# Side-chain replacements in a minibinder against ribosome-recycling factor

Ribosome-recycling factor helps dismantle the bacterial ribosome once translation has ended. The site considered here is a largely helical surface that mixes charged and nonpolar side chains.

Target sequence: MEKVEMILMESEEKMEKTLSVLKSEYLMIRVGRANPHVLDKVSVDFYGQMTPINQTSNISVQDGKCLVIAPWDKGLLKNIEKAILGSNVGITPTNDGNVIRLVFPDLTEERRIEISKQVRKMAEEGKVAVRNIRRDTLDTLKKMKTAKEITEDEYTDFEKEVNDTTQRSVESVDKLQAEKEKEVMTV

Starting minibinder, 65 residues: QSEYDDNSPAGKEARRQALLRAIAEFERTGDASELFFTLLFFAAYYDDDDPEDREILRRMRAALR

This is the structural model for those sequences.
Amino acid sequence: MEKVEMILMESEEKMEKTLSVLKSEYLMIRVGRANPHVLDKVSVDFYGQMTPINQTSNISVQDGKCLVIAPWDKGLLKNIEKAILGSNVGITPTNDGNVIRLVFPDLTEERRIEISKQVRKMAEEGKVAVRNIRRDTLDTLKKMKTAKEITEDEYTDFEKEVNDTTQRSVESVDKLQAEKEKEVMTV
Amino acid sequence: QSEYDDNSPAGKEARRQALLRAIAEFERTGDASELFFTLLFFAAYYDDDDPEDREILRRMRAALR
């Protein structure tokens, strides 16, 4: 039935959106270590005017752990280095004559444990969100059964399909969690 | 049906208010746990075509940074 196919497809889409948010937020944990926004308030003297370094330089991320600052004018390299050293960024820059690099330090063991607990809690909440979607979908199908829009046998088949989709989504959460915990503990 | 599952104007407004409360609580305490749970719950019901939903999601993701 076309209406039920839409309901089942929407249920799967909702679960995929939940997984996408979880995955995106896990990526933020890693990206947050090499975050160009730590430089937003750092300025350099550019021809007598204090100018944000993102307006004098191309800022990129290398390997997730290193910010690379490539000024358009290499004469600014020493000024940028000094500006970063005098700032609250807290990372000692390296200057190779072409670019400034900020290597974000590895996590302490204490911080690593904290992040691992956060990762676990995020996965638990992801599973709750997935199971809430299952409940809402099953409630909708049950109303259709009561309204005689689907038969009892059809409801049983559709319930199995929703439960199978839910199980696959829960397994995907477990996989994302395991991959993230491994990444956190390896670093 | 939970208050966050309703696609009526009242249900959408309730979801938006829950998100705004979670953002305000995070700004007050620095504790992201309730904000993240609310983000996951709202993501399933997010309307890509609603500029209000897009702005609230943007604020939540920025707050979690």

The site draws on target helical residues from K14 to M28 and from Q118 to D136, with K41 in a loop. All structures and binding outcomes here are computed, and none has been tested experimentally. Each round makes replacements in the binder and compares the result with the working design, the best so far. Initially this is the starting sequence, which has no reliably predicted position on the target.

## Round 1: S33→T, F36→I, R61→K

S33 and F36 lie in the binder's second helix and R61 in its third, all without assignable contacts. The replacements are predicted to make it bind worse. The variant also lacks a dependable placement, so contacts offer no explanation.

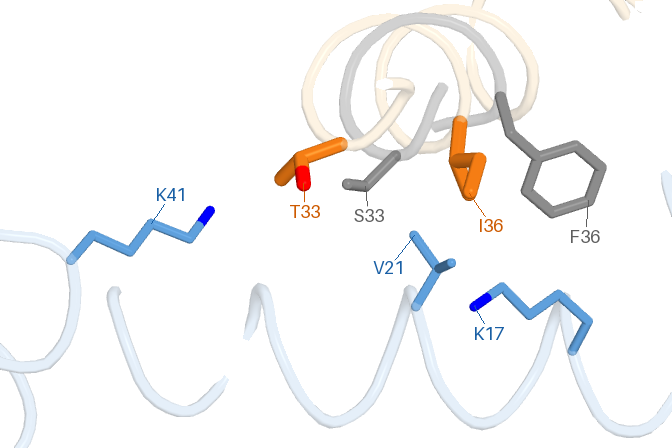
F36→I and S33→T near target K17, V21 and K41, with the old binder overlaid on the new pose; old side chains are gray, new ones orange and target residues blue. Dashes in these pictures mark polar contacts in a single prediction; some don't hold up in repeat predictions, and the text doesn't count them.

## Round 2: S2→N, F36→K

Neither S2, in the N-terminal loop, nor F36 has a known partner. This pair weakens predicted binding. Lysine puts a charge where a hydrophobic ring was, but with neither design placed reliably, the cause remains open.

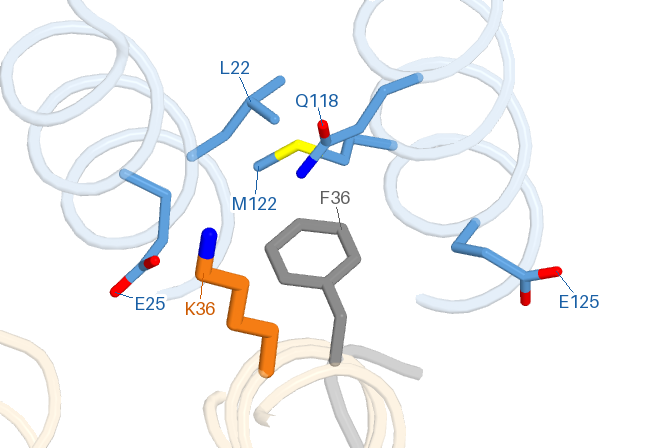
F36→K with target L22, E25, M122 and E125.

## Round 3: D5→R, F37→Y

Loop residue D5 reverses its charge and F37, in the second helix, gains a hydroxyl; neither has defined contacts beforehand. The result is a stronger predicted binder and becomes the working design.

A credible complex now appears. R5 forms a salt bridge with target D136, despite the like charge of R135 nearby. Y37 rests against target E125, V128 and A129 and hydrogen-bonds to N132. Either polar interaction could help fix the binder's orientation, and their contributions cannot be separated.

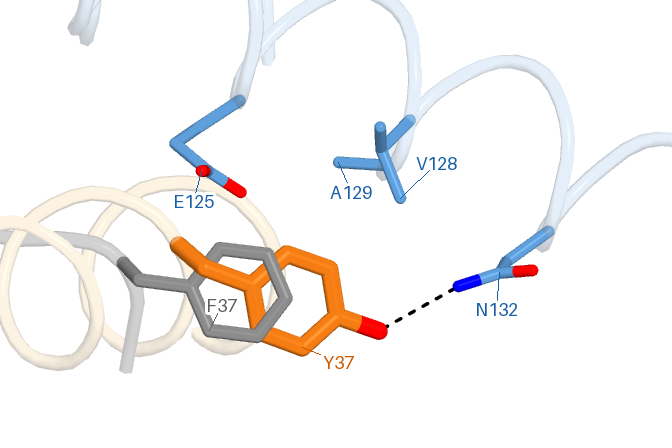
F37→Y with target E125, V128, A129 and N132.

## Round 4: R5→L, Y37→F, R61→L

Binder R5 and R61 form salt bridges with target D136 and E25, respectively, while Y37 bonds to N132. Replacing them is predicted to make the design bind much worse. No reliable placement survives, plausibly because the nonpolar substitutes can supply none of these interactions.

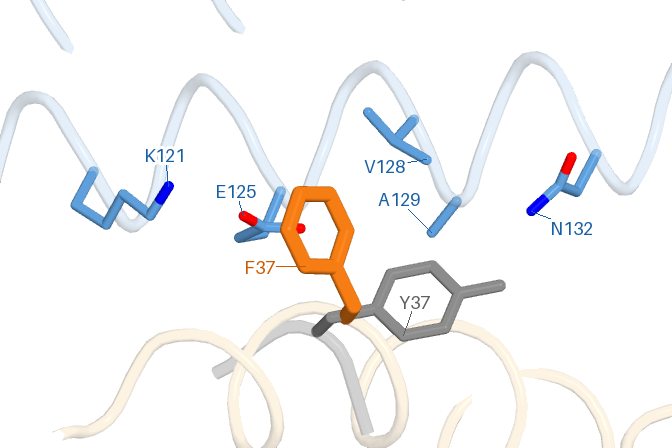
Y37→F near target E125, A129 and N132, with the variant overlaid on the earlier pose.

## Round 5: Y37→F, L40→V, Y46→L

Besides Y37, this round alters L40, which sits in the second helix against target V21, L22, E125 and G126, and loop residue Y46, whose backbone bonds to target K17. Modelled binding weakens, and the placement becomes uncertain. The missing hydroxyl at 37 may matter, as may valine's shorter reach at 40.

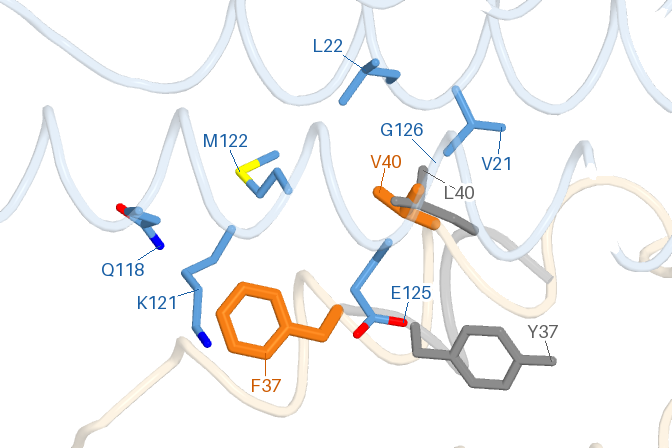
L40→V and Y37→F with target V21, L22, E125 and G126.

## Round 6: F41→S, A44→G, R58→E

In the second helix, F41 contacts target A129 and N132, and A44 contacts K14 and I133. R58, in the third, has no consistent partner. These replacements leave a much stronger predicted binder, which becomes the working design.

S41 only grazes A129, G44 only grazes K14 and K17, and E58 remains unengaged. Elsewhere, binder R5 gains contact with target N132, and F36 moves from Q118, K121 and M122 to E25 and M28. Removing bulk may let the helix settle differently, although the charge reversal at 58 could also contribute.

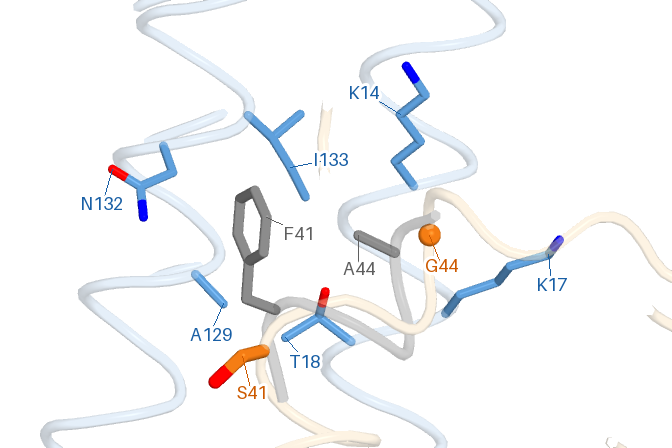
A44→G and F41→S with target K14, K17, A129, N132 and I133.

## Round 7: E3→D, F36→I

Loop residue E3 makes no lasting contact, whereas F36 lies across target E25 and M28. The pair is predicted to make the design bind far worse.

D3 stays unengaged, and I36 meets M122 instead. Binder L40 gains M122 but loses E125 and G126, and A43 leaves K17; a new salt bridge from binder D48 to K17 does not compensate. The shorter, branched isoleucine probably cannot cover the surface that the ring does.

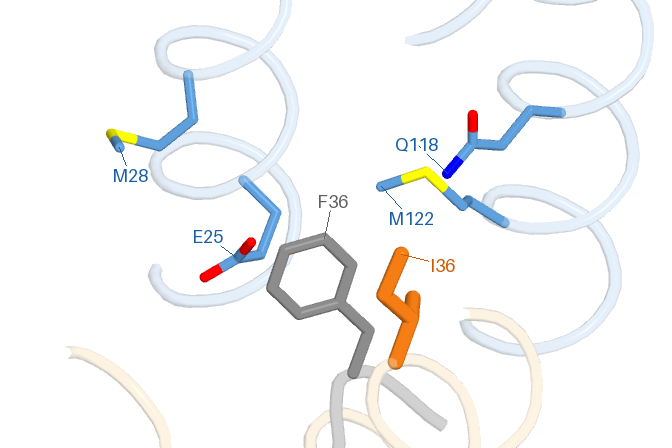
F36→I with target E25, M28, Q118 and M122.

## Round 8: R5→H, L39→M, A43→Q

R5 engages target N132 and D136. In the second helix, L39 touches V21, and A43 touches both K17 and V21. The replacements sharply weaken predicted binding, leaving no trustworthy complex. Histidine is shorter than arginine and mostly uncharged, while glutamine may crowd the space that alanine occupies.

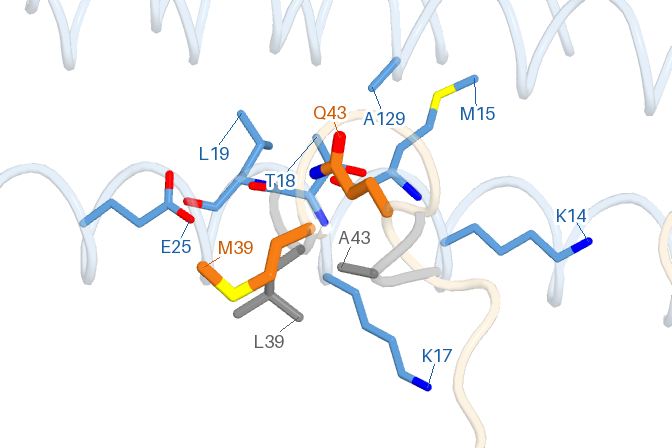
A43→Q and L39→M near target K17, T18 and E25, with the variant overlaid on the earlier pose.

## Round 9: D6→S, L39→M, Y46→F

Loop residue D6 has no stable partner, L39 touches target V21, and Y46 bonds through its backbone to K17. The variant is a stronger predicted binder and is carried forward as the working design.

S6 stays unengaged, M39 keeps V21, and F46 keeps the backbone bond, which needs no side-chain hydroxyl. Binder F36 and L40 both gain contact with target M122, suggesting a snugger hydrophobic fit, though no single replacement can be credited. Methionine is evidently acceptable at 39, which shifts suspicion in round 8 toward H5 and Q43.

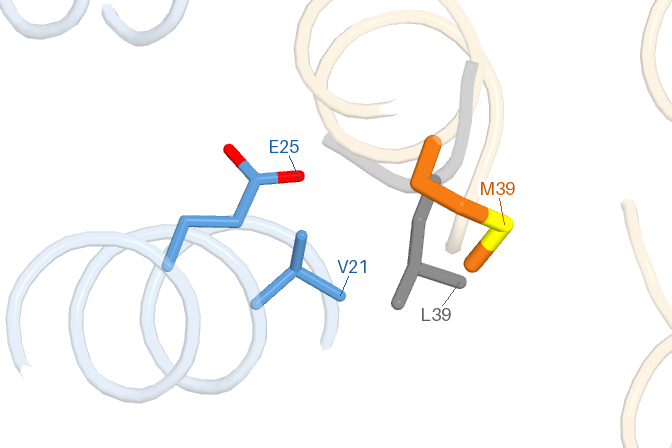
L39→M with target V21 and E25.

## Round 10: F36→I, L40→F, A43→L

F36 now covers target E25, M28 and M122; L40 touches V21, L22, M122, E125 and G126; and A43 meets K17 and V21. The replacements are predicted to make the design bind much worse, and it loses its defined placement. All the substitutes are hydrophobic, so shape is the likelier problem.

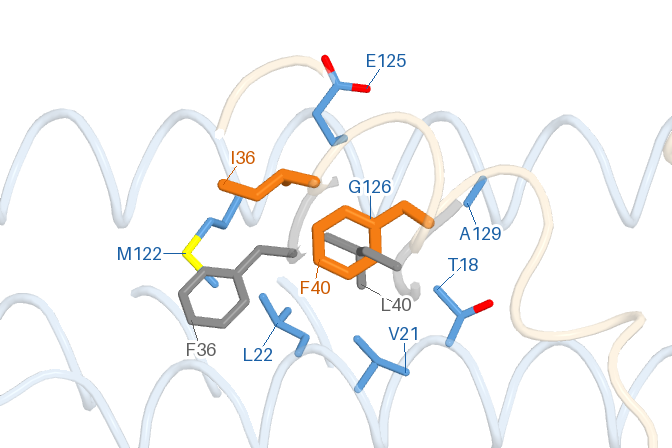
L40→F and F36→I with target V21, L22, M122, E125 and G126.

## Round 11: F36→Y, L64→Y

F36 and L64, the latter in the third helix, both contact target M28. Introducing the tyrosines weakens modelled binding.

Y36 leaves M28, lies against V21, L22, E25 and M122, and hydrogen-bonds to the M122 backbone. Y64 keeps M28 and bonds to E25. Binder L40 gains a backbone bond to T18 but loses M122, while Y37 loses E125 and A43 loses K17. The added hydrogen bonds seem to come at the expense of the existing fit.

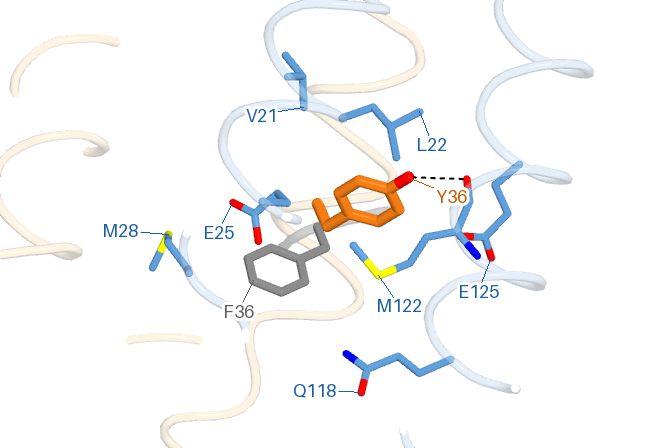
F36→Y with target V21, L22, E25, M28 and M122.

## Round 12: R5→K, F46→I

R5 touches target N132 and pairs with D136, and the F46 backbone bonds to K17. The replacements leave a far weaker predicted binder with no settled position. Lysine keeps the charge but lacks arginine's broad guanidinium group, and branched isoleucine may reshape the loop at 46; either could be responsible.

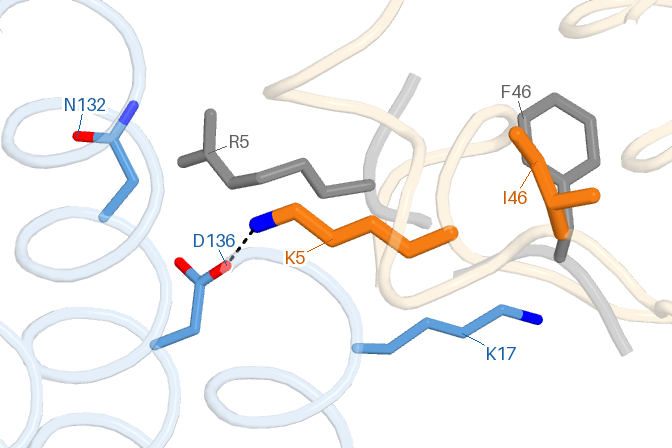
R5→K and F46→I with target K17, N132 and D136.

## Round 13: L40→A, Y45→F

L40 spans target V21, L22, M122, E125 and G126. Y45, also in the second helix, lies against K14 and I133 and hydrogen-bonds to D136. The pair is predicted to make the design bind much worse, with no reliable placement. Alanine probably leaves a cavity, and phenylalanine lacks the hydroxyl for the bond to D136.

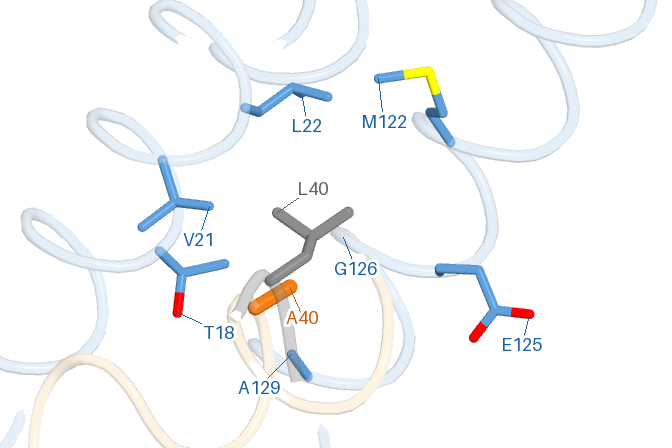
L40→A with target V21, L22, M122, E125 and G126.

## Round 14: F36→E, G44→K

F36 covers target E25, M28 and M122, while G44 just brushes K14 and K17. Predicted binding weakens greatly, and the complex becomes undefined. Each substitute would face like charge, glutamate near E25 and lysine near the target's lysines, so repulsion may compound the loss of the ring.

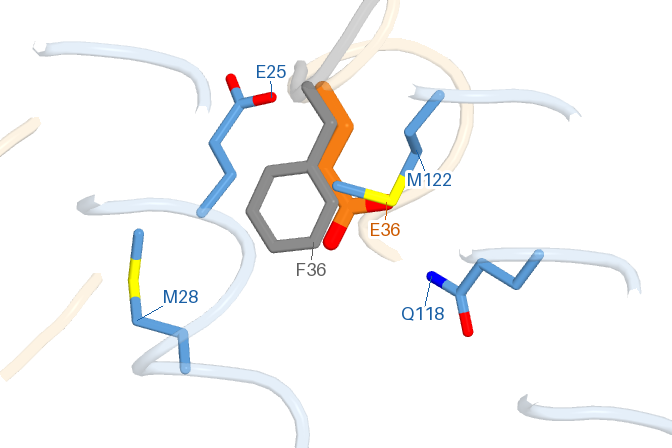
F36→E near target E25, M28 and M122, with the variant overlaid on the earlier pose.

## Round 15: L40→F, R65→Y

L40 occupies the patch around target L22 and M122, and the terminal R65 only skims target K41. The replacements leave a much weaker predicted binder.

F40 keeps leucine's partners and Y65 reaches M28, but binder F36 loses E25 and M28, and A43 loses K17. New contacts from M39 to target E25 and from D48 to K17 do not offset this. The larger ring may push the helix out of position, or Y65 may compete for M28.

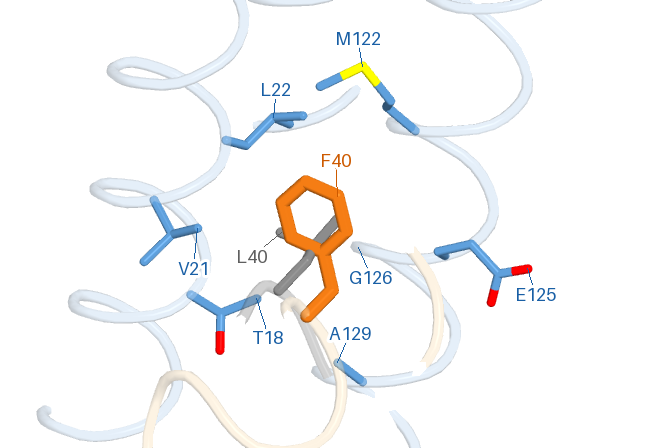
L40→F with target V21, L22, M122, E125 and G126.

## Round 16: F36→I, M39→I, G44→K

Along the second helix, F36 meets target E25, M28 and M122, M39 meets V21, and G44 lies beside K14 and K17. These replacements are predicted to make the design bind far worse, without a credible placement. Both I36 and K44 have accompanied earlier losses, so little can be concluded about I39.

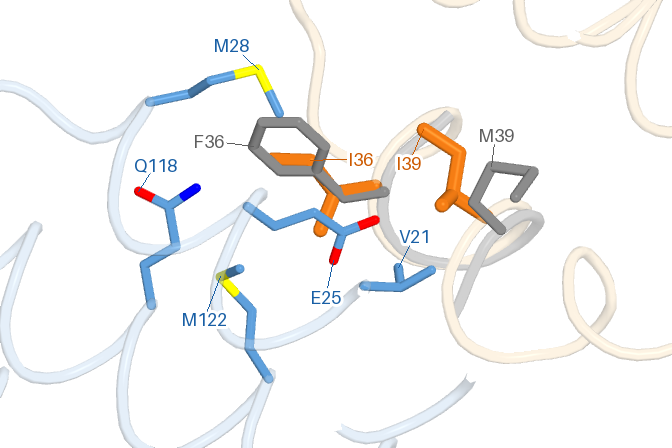
F36→I and M39→I near target V21, E25, M28 and M122, with the variant overlaid on the earlier pose.

## Round 17: R5→H, S41→Y, G44→W

R5 holds the salt bridge to target D136, while S41 lightly touches A129 and G44 skims K14 and K17. The replacements markedly weaken computed binding, and no dependable complex remains. Large rings at 41 and 44 may obstruct the close approach suggested by round 6, although losing R5 confounds this reading.

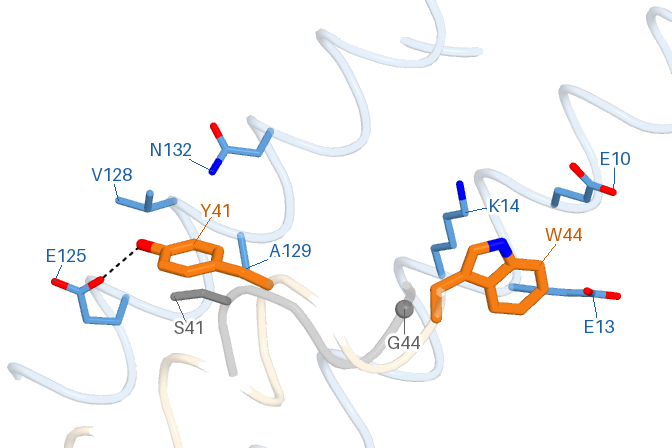
G44→W and S41→Y with target K14, E125, A129 and N132.

## Round 18: Y37→P, L40→F, L64→A

Y37 at this stage contacts only target E125, L40 sits in the patch around L22 and M122, and L64 touches M28. The result is a far weaker predicted binder.

P37 retains E125, F40 loses G126, and A64 gives up M28 and merely brushes E25. Binder F36 loses M28 and M122 and A43 loses K17, although M39 gains E25 and R65 gains M28. Proline may distort the helix, and the recurring loss at A43 is consistent with excess bulk at 40.

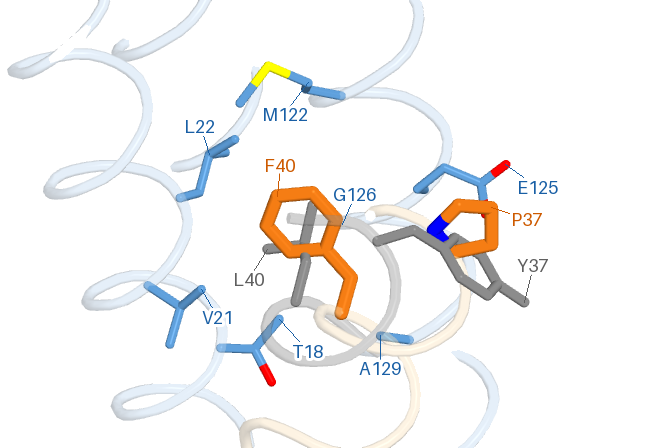
L40→F and Y37→P with target V21, L22, M122, E125 and G126.

## The resulting design

The best design is that of round 9, carrying D5→R, D6→S, F37→Y, L39→M, F41→S, A44→G, Y46→F and R58→E. It is predicted to bind far better than the start, through a confidently modelled interface.

Final sequence: QSEYRSNSPAGKEARRQALLRAIAEFERTGDASELFYTMLSFAGYFDDDDPEDREILERMRAALR

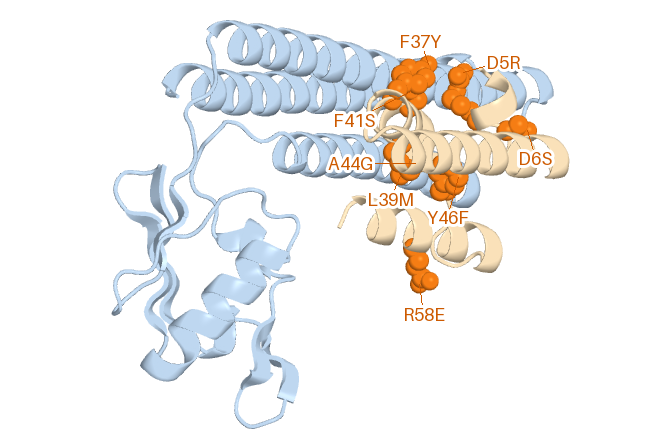
The whole final complex, with the target pale blue, the binder pale orange and side chains that differ from the start as orange spheres.

## What the predictions favor

Because replacements always came in groups, preferences at individual positions are inferences. The binder's second helix carries most of the interface. The predictions favor leucine at 40, against target V21, L22, M122, E125 and G126, and phenylalanine at 36, across E25, M28 and M122. Every variant replacing either fares worse. Methionine at 39 and leucine at 64 extend this packing to target V21 and M28, respectively.

Polar anchoring centers on target D136, which takes a salt bridge from binder R5 and a hydrogen bond from Y45. Tyrosine is favored at 37, beside target E125, and an aromatic residue at 46, whose backbone bonds to K17. Positions 41, 43 and 44 appear to need small side chains, here serine, alanine and glycine.

The predictions argue against bulk at those small positions, a different size at 40, charge or branching at 36, proline within the helix, and substitutes for R5, even lysine. An added hydrogen bond or salt bridge appears to be worth little if the surrounding packing is disturbed.